Researcher: The target is a hemerythrin-like domain-containing protein from Burkholderiales.

Target sequence: MPLQFWLSKISSGATYMDALHQDAVKVLLHLSTAVDREFHEGYNLLLRKVERVFRAEEQWMEEISFPELPHHREQHAQLLRTLYHGQSHINKGDTQFGRNIVEKLLPEWLILHGSTMDSALSRQLRITTLAI

Starting minibinder: MSFGGKGPESPVDELEAQLEALRRKNRIQQRAERRIRRAGSREERERIFERAEREMREVDREFQRYISQ

Modelled complex:
């Protein structure tokens, strides 16, 4: 793979992923002010957005041979399991359980997960550049 | 590094442990990056990088032991 094409693919993909992550954070912030019925509906929307974001992210990571893709897939799976667990609680009327996930865990998770991606991409760029 | 006494009892416990692992790795990465910027030689930068990678792998191993309980 030509170096210039590979660098362009990483740059455009990283910009796109940043936008998707920022959009997810905006949805999370909106949910903090929603009444319970709106929260239930918004939580389900968030879950669908997260599933789509993770699918796109994993596909991009595969296209660029992201160095720790299996590890990142497991991080995504663990988050989704937690969100499905929260969905079950909300469906049974325990909306506060879902609020705790969205307000106390998910924002920091998204930030640190994104930071881990940035660091791994920087390492891959260094390795690829030095090999030339 | 403590992820709890017993293994996780729910997906929330798993996520909380993953979040702690991410916090520790982020601190390792940030410290290593600051030290690399101040390093005086390529060899010193490589040693700093390799130590940080080992420390982060140990965090991941401890997390995996926890969630396997």
């Amino acid at each position: 793979m030509p170096l210039q094409f590979w660098l362009s693919k990483i740059s455009s993909g990283a910009t796109y992923m940043d936008a998707l992550h920022q959009d997810a954070v905006k949805v999370l912030l909106h949910l903090s002010t929603a009444v319970d019925r709106e929260f239930h509906e918004g939580y389900n929307l968030l879950l669908r957005k997260v599933e789509r974001v993770f699918r796109a992210e994993e596909q991009w990571m595969e296209e660029i041979s992201f160095p720790e893709l299996p590890h990142h897939r497991e991080q995504h799976a663990q988050l989704l399991r937690t969100l499905y667990h929260g969905q079950s609680h909300i469906n049974k009327g325990d909306t506060q359980f879902g609020r705790n996930i969205v307000e106390k865990l998910l924002p920091e998770w998204l930030i640190l997960h994104g930071s881990t991606m940035d660091s791994a991409l920087s390492r891959q760029l260094r390795i690829t550049t030095l090999a030339i | 590094m403590s992820f709890g006494g017993k293994g996780p009892e729910s997906p929330v416990d798993e996520l909380e442990a993953q979040l702690e692992a991410l916090r520790r790795k982020n601190r390792i990465q940030q410290r290593a990056e600051r030290r690399i910027r101040r390093a005086g030689s390529r060899e010193e930068r490589e040693r700093i990088f390799e130590r940080a990678e080992r420390e982060m792998r140990e965090v991941d191993r401890e997390f995996q032991r926890y969630i396997s309980q």

Modeller: Every structure and outcome here is a computed prediction, not a measurement.

Researcher: What does Leu19Ile/Phe63Tyr do? Leu19, on the binder's first helix, rests against target Leu105, Glu108 and Trp109, while Phe63, on its second, lies on target Gln78.

Modeller: This mutant comes out ahead in the prediction and becomes the baseline. Ile19 keeps the same partners, and Tyr63 only grazes target Glu74 and Gln78. Target Gln78 trades its hydrogen bond with binder Gln18 for bonds to Glu14 and the Pro11 backbone, and Glu14 loses its salt bridge to target Arg81. Isoleucine's branching may seat the helix differently, but neither substitution can be credited alone.

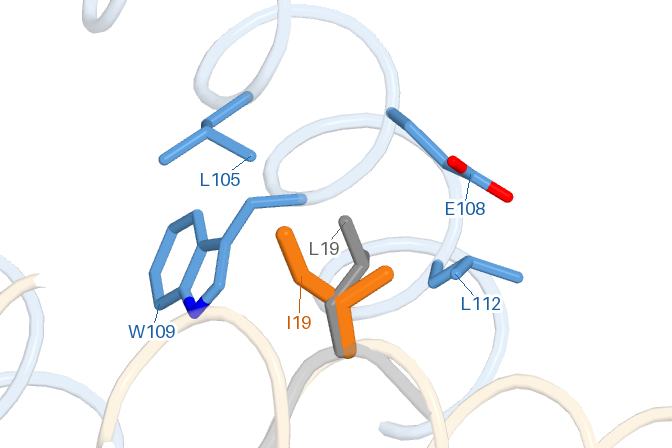
Leu19Ile beside target Leu105, Glu108, Trp109 and Leu112, with the old side chain gray, the new one orange and target residues blue. Each close-up shows one of several predicted models, with close polar atoms joined by dashes; the discussion ignores those that don't recur across predictions.

Researcher: And Glu14Gln/Phe49Ala? Glu14 lies against target Gln78 and hydrogen-bonds to it, while Phe49, on the second helix, has no consistent partner in this baseline.

Modeller: The prediction is about level, so the baseline stays. Gln14 preserves both interactions, Ala49 is also unengaged, and binder Lys25 gains a hydrogen bond to target His71. Glutamine has glutamate's reach, which suggests that length and hydrogen bonding matter more than charge at 14.

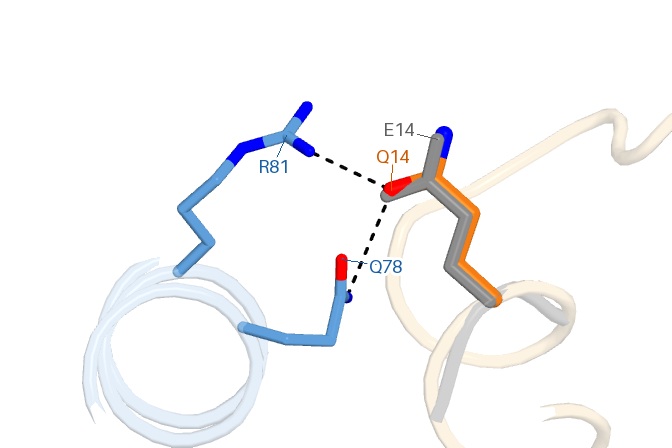
Glu14Gln with target Gln78 and Arg81.

Researcher: What about Glu14Asp/Leu22Ile/Gln64Leu? Glu14 bonds to target Gln78, Leu22 sits on target Leu112, and Gln64 makes no lasting contact.

Modeller: It comes out behind. Asp14 still touches Gln78 but loses the hydrogen bond, plausibly because it is a carbon shorter. Ile22 meets target Leu112 and Thr116, binder Asn26 slips off Leu112, and Leu64 stays uninvolved. Either the shortening at 14 or the changed shape at 22 could be responsible.

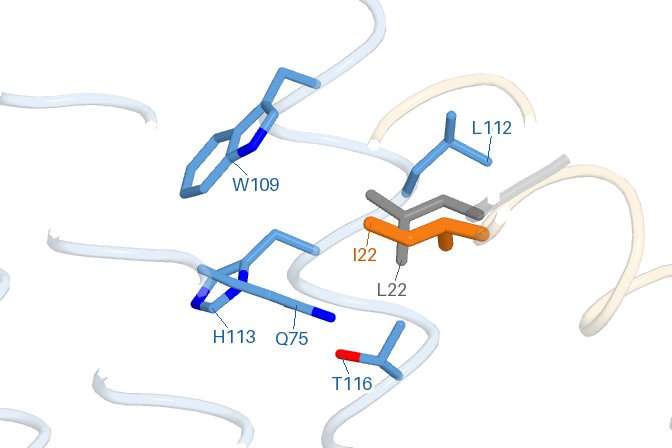
Leu22Ile among target Gln75, Trp109, Leu112, His113 and Thr116.

Researcher: How does Gln29Asn/Phe49Glu/Ile67Leu fare? Gln29, on the first helix, just brushes target Ser119, and neither Phe49 nor Ile67 holds onto the target.

Modeller: The prediction puts it ahead, and all three substitutions join the baseline. Asn29 settles against Ser119 and hydrogen-bonds to target Arg123. Glu49 lies along Arg123 and forms a salt bridge with target Arg126, while Leu67 has no regular partner. Binder Leu22 and Arg23 add packing on target Thr116 and Leu112 respectively, though Asn26 loses a bond to target Ser115. An acid and an amide suit a pair of positively charged, hydrogen-donating arginines, which probably explains the gain, although their shares can't be separated.

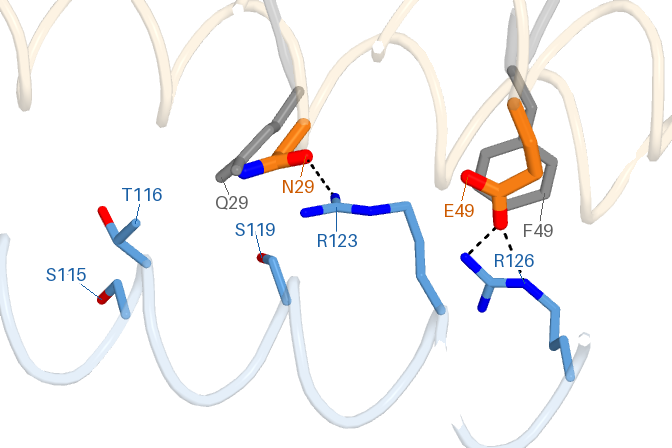
Gln29Asn and Phe49Glu with target Ser115, Thr116, Ser119, Arg123 and Arg126.

Researcher: What happens with Arg38Glu/Arg42Glu? Arg38 has no stable contact, and Arg42, early in the second helix, skims target Leu130.

Modeller: It makes little difference, and neither is kept. Glu38 remains free, and Glu42 rests on Leu130. Neither arginine had a steady charged partner on the target, so reversing the charges probably disturbs little.

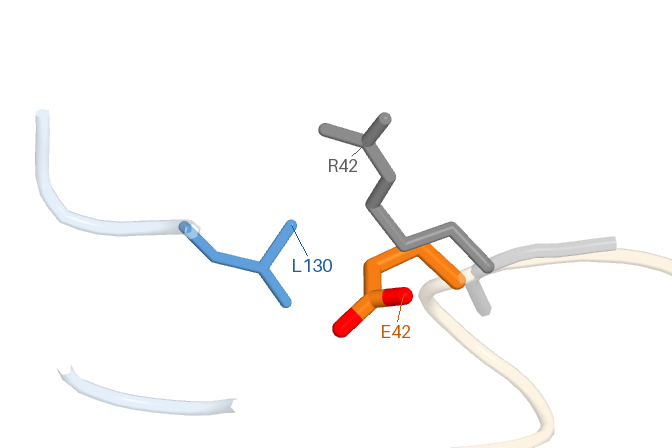
Arg42Glu next to target Leu130.

Researcher: Take Glu14Tyr/Glu16Leu/Gln18His. In this baseline Glu14 bonds to target Gln78 and again pairs with target Arg81. Glu16 touches target Leu105, and Gln18 lies on target Gln75 and Gln78 while hydrogen-bonding to Trp109.

Modeller: That mutant falls far behind in the prediction. Tyr14 hardly reaches Gln78 and has no salt bridge. Leu16 stays on Leu105, and His18 contacts Gln75 and Trp109, with hydrogen bonds to Gln78 and Trp109. Nearby, the binder's Pro11 backbone and Leu15 lose Gln78, and Val12 loses target Ile101. The rings at 14 and 18 may unseat this end of the helix despite histidine's bonds.

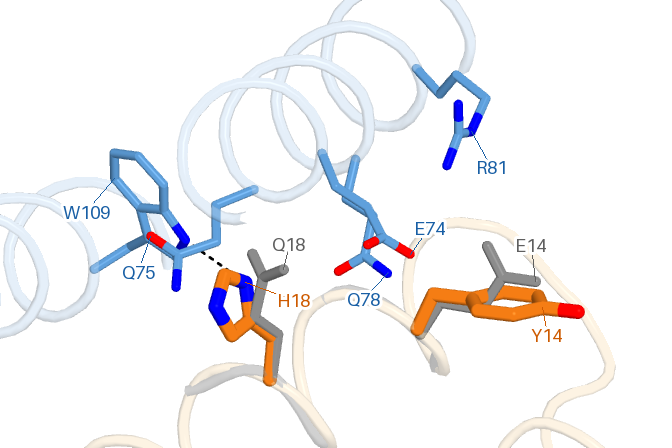
Gln18His and Glu14Tyr with target Glu74, Gln75, Gln78, Arg81 and Trp109.

Researcher: And Gly4Pro/Gln64Glu? Gly4 is in a loop with no fixed target contact, and Gln64 now lightly touches target Glu74.

Modeller: The two designs come out roughly even, so the baseline holds. Pro4 finds no partner, and Glu64 puts a negative charge near Glu74. Any repulsion seems minor, perhaps because water screens it at the interface's edge.

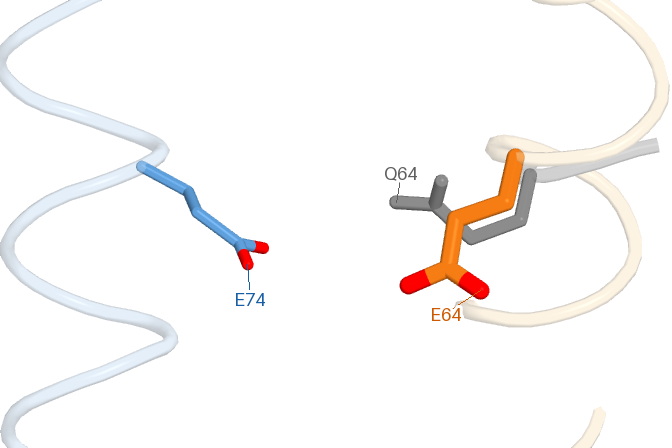
Gln64Glu beside target Glu74.

Researcher: What does Glu16Lys/Arg24Val give? Glu16 leans on target Leu105, while Arg24 has no dependable contact.

Modeller: Essentially a tie, and the baseline is unchanged. Lys16 leans on the same leucine, and Val24 stays out of the interface. The contact at 16 probably uses the side chain's carbon stem, which glutamate and lysine both supply.

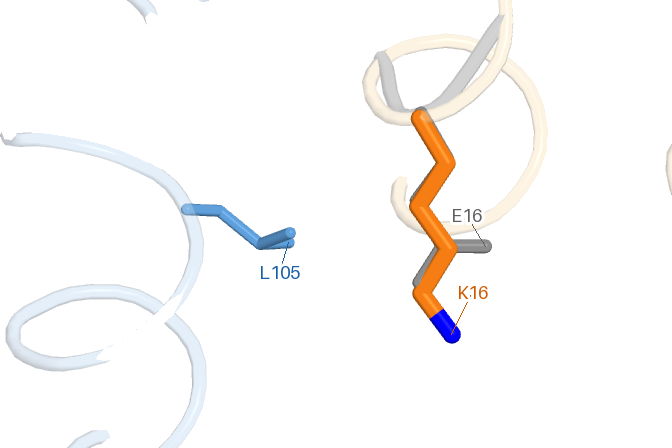
Glu16Lys against target Leu105.

Researcher: Consider Leu15His/Lys25Asn/Glu49Leu. Leu15 nestles among target Gln78, Leu79, Thr82, Leu105 and Trp109. Lys25 grazes target Gln75, and Glu49 engages target Arg123 and Arg126.

Modeller: It comes out well behind, and the binder shifts position. His15 touches target Thr82, Ile101 and Leu105, leaving Gln78, Leu79 and Trp109. Binder Pro11 loses its backbone bonds to Gln78 and Thr82. Asn25 bonds to target His71, while Leu49 keeps Arg123 but cannot form the salt bridge. A polar ring probably fits poorly in Leu15's largely hydrophobic pocket, and the missing acid at 49 may add to the cost.

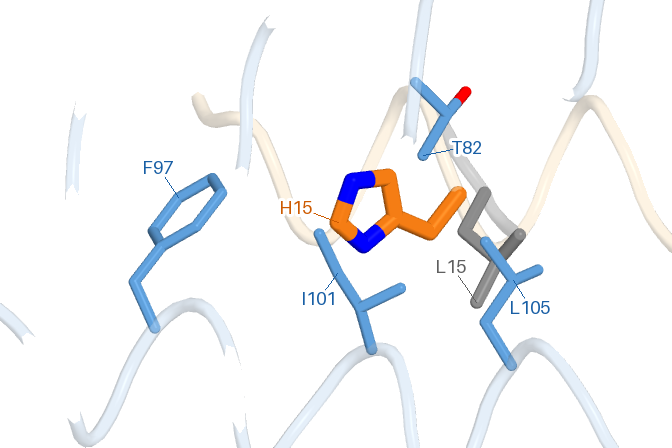
Leu15His with target Thr82, Phe97, Ile101 and Leu105, the old binder overlaid on the new pose.

Researcher: How about Ile19Leu/Glu49Tyr? Ile19 sits against target Leu105, Glu108 and Trp109, and Glu49 lies on target Arg123 and pairs with Arg126.

Modeller: The prediction places it behind the baseline. Leu19 has the same neighbours, while Tyr49 lies against Arg126 and hydrogen-bonds to it. Binder Leu22 loses target Thr116, and Asn29 swaps packing on target Ser119 for a hydrogen bond. Tyrosine's neutral hydroxyl may be a poor replacement for a charge pair, though the reversion at 19 could also contribute.

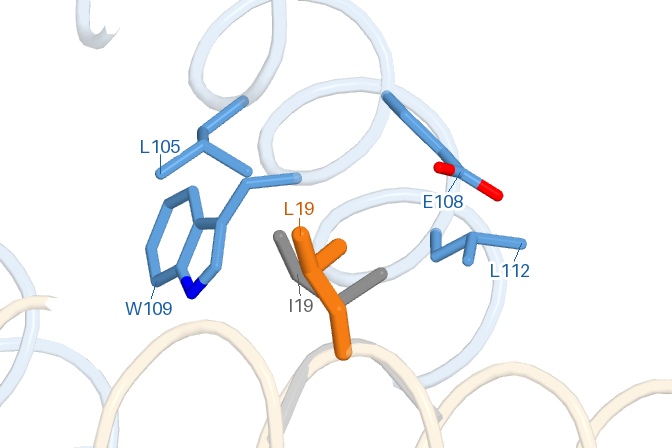
Ile19Leu with target Leu105, Glu108, Trp109 and Leu112.

Researcher: And Glu46Gly/Met56His, both on the second helix? Glu46 has no steady partner, and Met56 only brushes target Arg123.

Modeller: There is no clear change, so neither carries forward. Gly46 is unengaged, and His56 brushes Arg123 as methionine does. Binder Glu53 loses its salt bridge to that arginine, suggesting this pairing is dispensable.

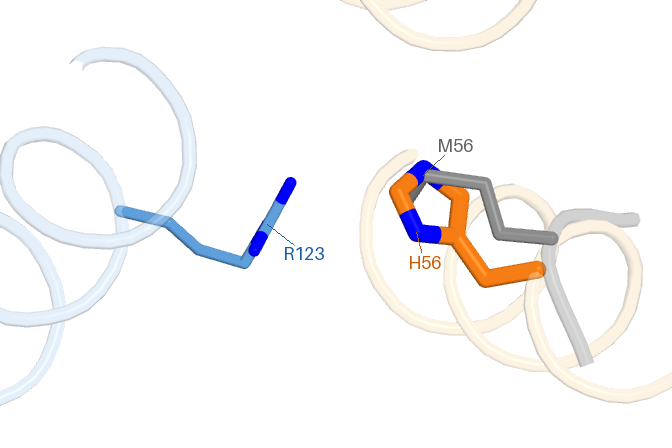
Met56His near target Arg123.

Researcher: What of Glu16Lys/Asn26Asp/Glu55Arg? Glu16 contacts target Leu105, Asn26 contacts target Leu112, and Glu55 makes no consistent contact.

Modeller: This one runs level with the baseline, which stays. Lys16 keeps Leu105, and Arg55 finds no partner. Asp26 keeps Leu112 and adds a hydrogen bond to target Ser115. That bond may do little more than replace bonds to water.

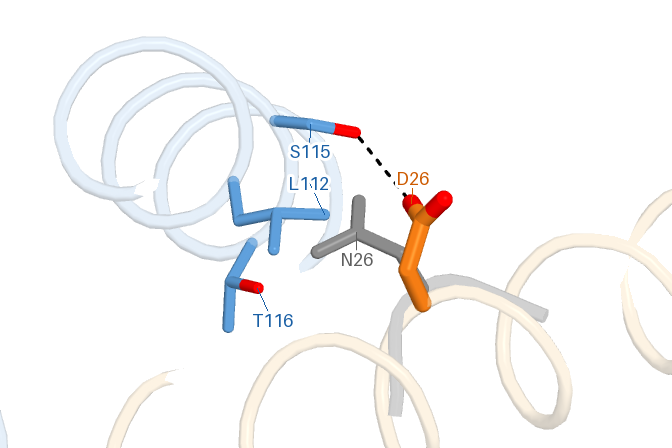
Asn26Asp with target Leu112, Ser115 and Thr116.

Researcher: How does Arg31Glu/Glu33Asp/Arg42Glu compare? Arg31 is unengaged, Glu33 hydrogen-bonds to target Ser119, and Arg42 skims target Leu130.

Modeller: It lands about even and isn't adopted. Glu31 stays free, Glu42 again rests on Leu130, and the shorter Asp33 loses Ser119. That bond appears to contribute little.

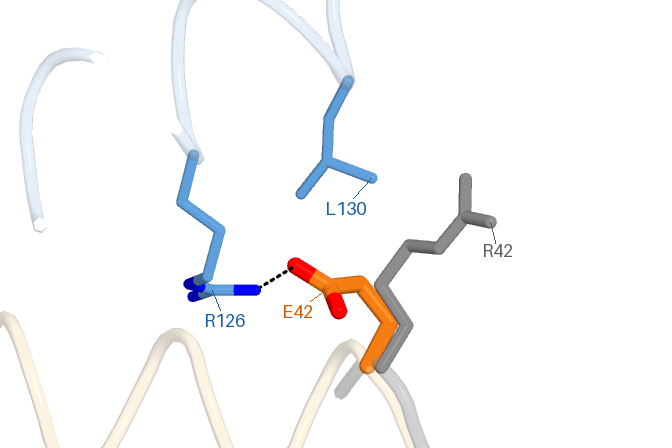
Arg42Glu with target Arg126 and Leu130.

Researcher: What does Leu22Phe/Arg42His do? Leu22 sits against target Leu112 and Thr116, and Arg42 is at the fringe of target Leu130.

Modeller: The mutant trails the baseline in the prediction. Phe22 reaches target Gln75, Trp109, Leu112 and His113, and His42 rests on Leu130, but the binder's Pro11 backbone loses its bond to target Gln78. Since position 42 accepts glutamate, I suspect the rigid ring at 22, which may nudge the helix out of place.

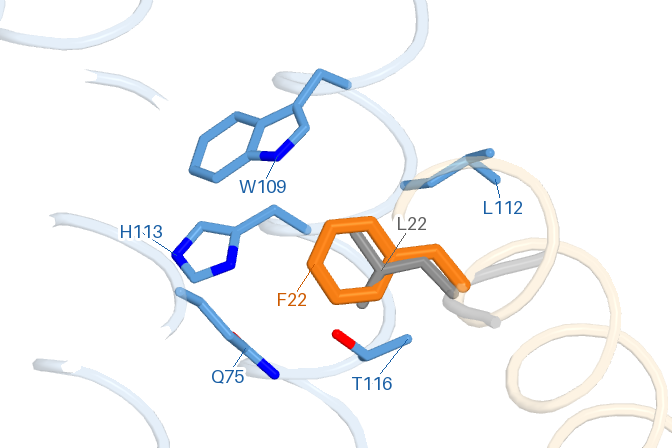
Leu22Phe among target Gln75, Trp109, Leu112, His113 and Thr116.

Researcher: And Leu22Met/Ile36Trp/Glu53Gln? Leu22 has those same contacts, Ile36 grazes target Arg126, and Glu53 lies against target Arg123 in a salt bridge.

Modeller: It comes out neither ahead nor behind, leaving the baseline in place. Met22 reaches the same residues as phenylalanine, perhaps fitting more easily because it can bend. Trp36 lies on target Arg126 and Thr129, while Gln53 leaves Arg123 and just touches target Ile127. Binder Asn29 and Glu33 gain hydrogen bonds, but Glu14, Asn26 and Glu49 lose packing, so gains and losses may cancel.

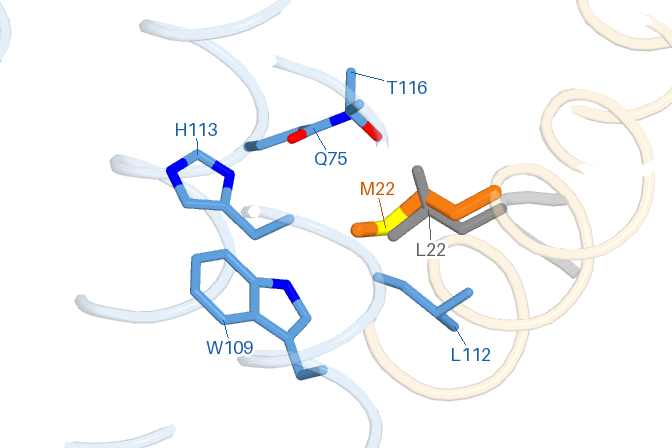
Leu22Met with target Gln75, Trp109, Leu112, His113 and Thr116.

Researcher: What about Gln18Met/Glu53Ile/Met56Gln? Gln18 lies on target Gln75 and Gln78 and bonds to Trp109. Glu53 pairs with target Arg123, which Met56 brushes.

Modeller: The prediction hardly moves, and the baseline stands. Met18 keeps its neighbours, replacing the Trp109 hydrogen bond with packing. Ile53 rests on Arg123 without a salt bridge, and Gln56 stays marginal. A flexible chain of glutamine's size may be enough at 18, and the charge at 53 again looks optional.

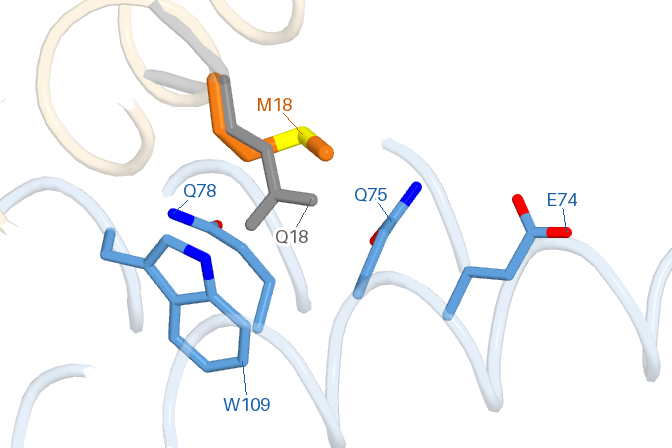
Gln18Met with target Glu74, Gln75, Gln78 and Trp109.

Researcher: How does Glu14Tyr/Glu16Pro/Glu49Arg fare? Glu14 engages target Gln78 and Arg81, Glu16 touches target Leu105, and Glu49 meets target Arg123 and Arg126.

Modeller: It comes out far behind. The binder has no reliable predicted placement, so new contacts can't be described. Each substitution could hurt: tyrosine removes the acid facing Arg81, proline disrupts a helix's backbone hydrogen bonding, and arginine brings positive charge toward the target's arginines.

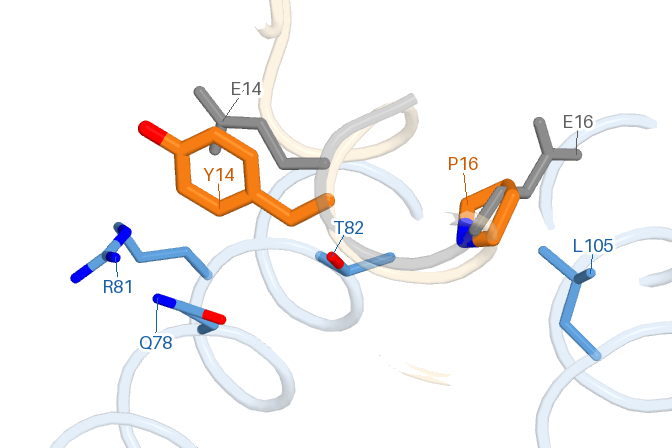
Glu14Tyr and Glu16Pro with target Gln78, Arg81, Thr82 and Leu105.

Researcher: Which design is best overall?

Modeller: The baseline carrying Leu19Ile/Gln29Asn/Phe49Glu/Phe63Tyr/Ile67Leu. It comes out far ahead of the starting design, with a confidently predicted interface.

Final sequence: MSFGGKGPESPVDELEAQIEALRRKNRINQRAERRIRRAGSREERERIEERAEREMREVDREYQRYLSQ

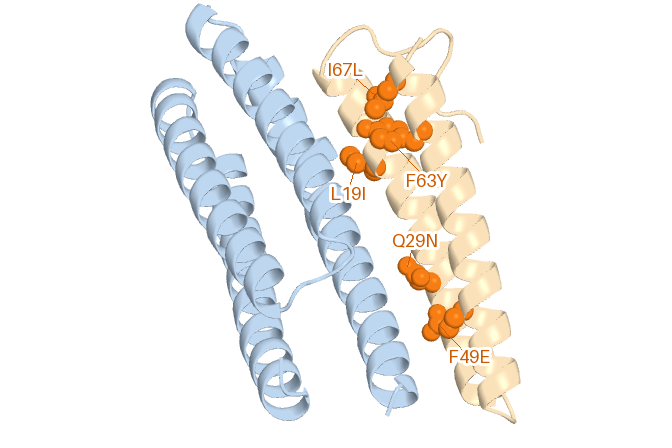
The whole final complex, with the target pale blue, the binder pale orange and side chains that differ from the start as orange spheres.

Researcher: So what does this target want from a binder?

Modeller: The predictions favor a helix with aliphatic side chains at binder positions 12, 15, 19 and 22, covering target Phe97, Ile101, Leu79, Leu105, Trp109 and Leu112. Leucine suits 15, isoleucine accompanies the better results at 19, and leucine or methionine fits 22. Binder Pro11, never varied, supplies backbone bonds to target Gln78 and Thr82. Alongside it, the predictions favor glutamate or glutamine at 14 to reach Gln78, and glutamine or methionine at 18. At the target's Arg123 and Arg126, they favor asparagine at 29 together with glutamate at 49, whereas the acid at 53 seems replaceable and peripheral charges matter little.

They weigh against rings at 14, 15, 18 and 22, aspartate at 14, proline at 16, and trading Glu49 for leucine, tyrosine or arginine. Each of these appears alongside other substitutions, so its individual cost remains an inference.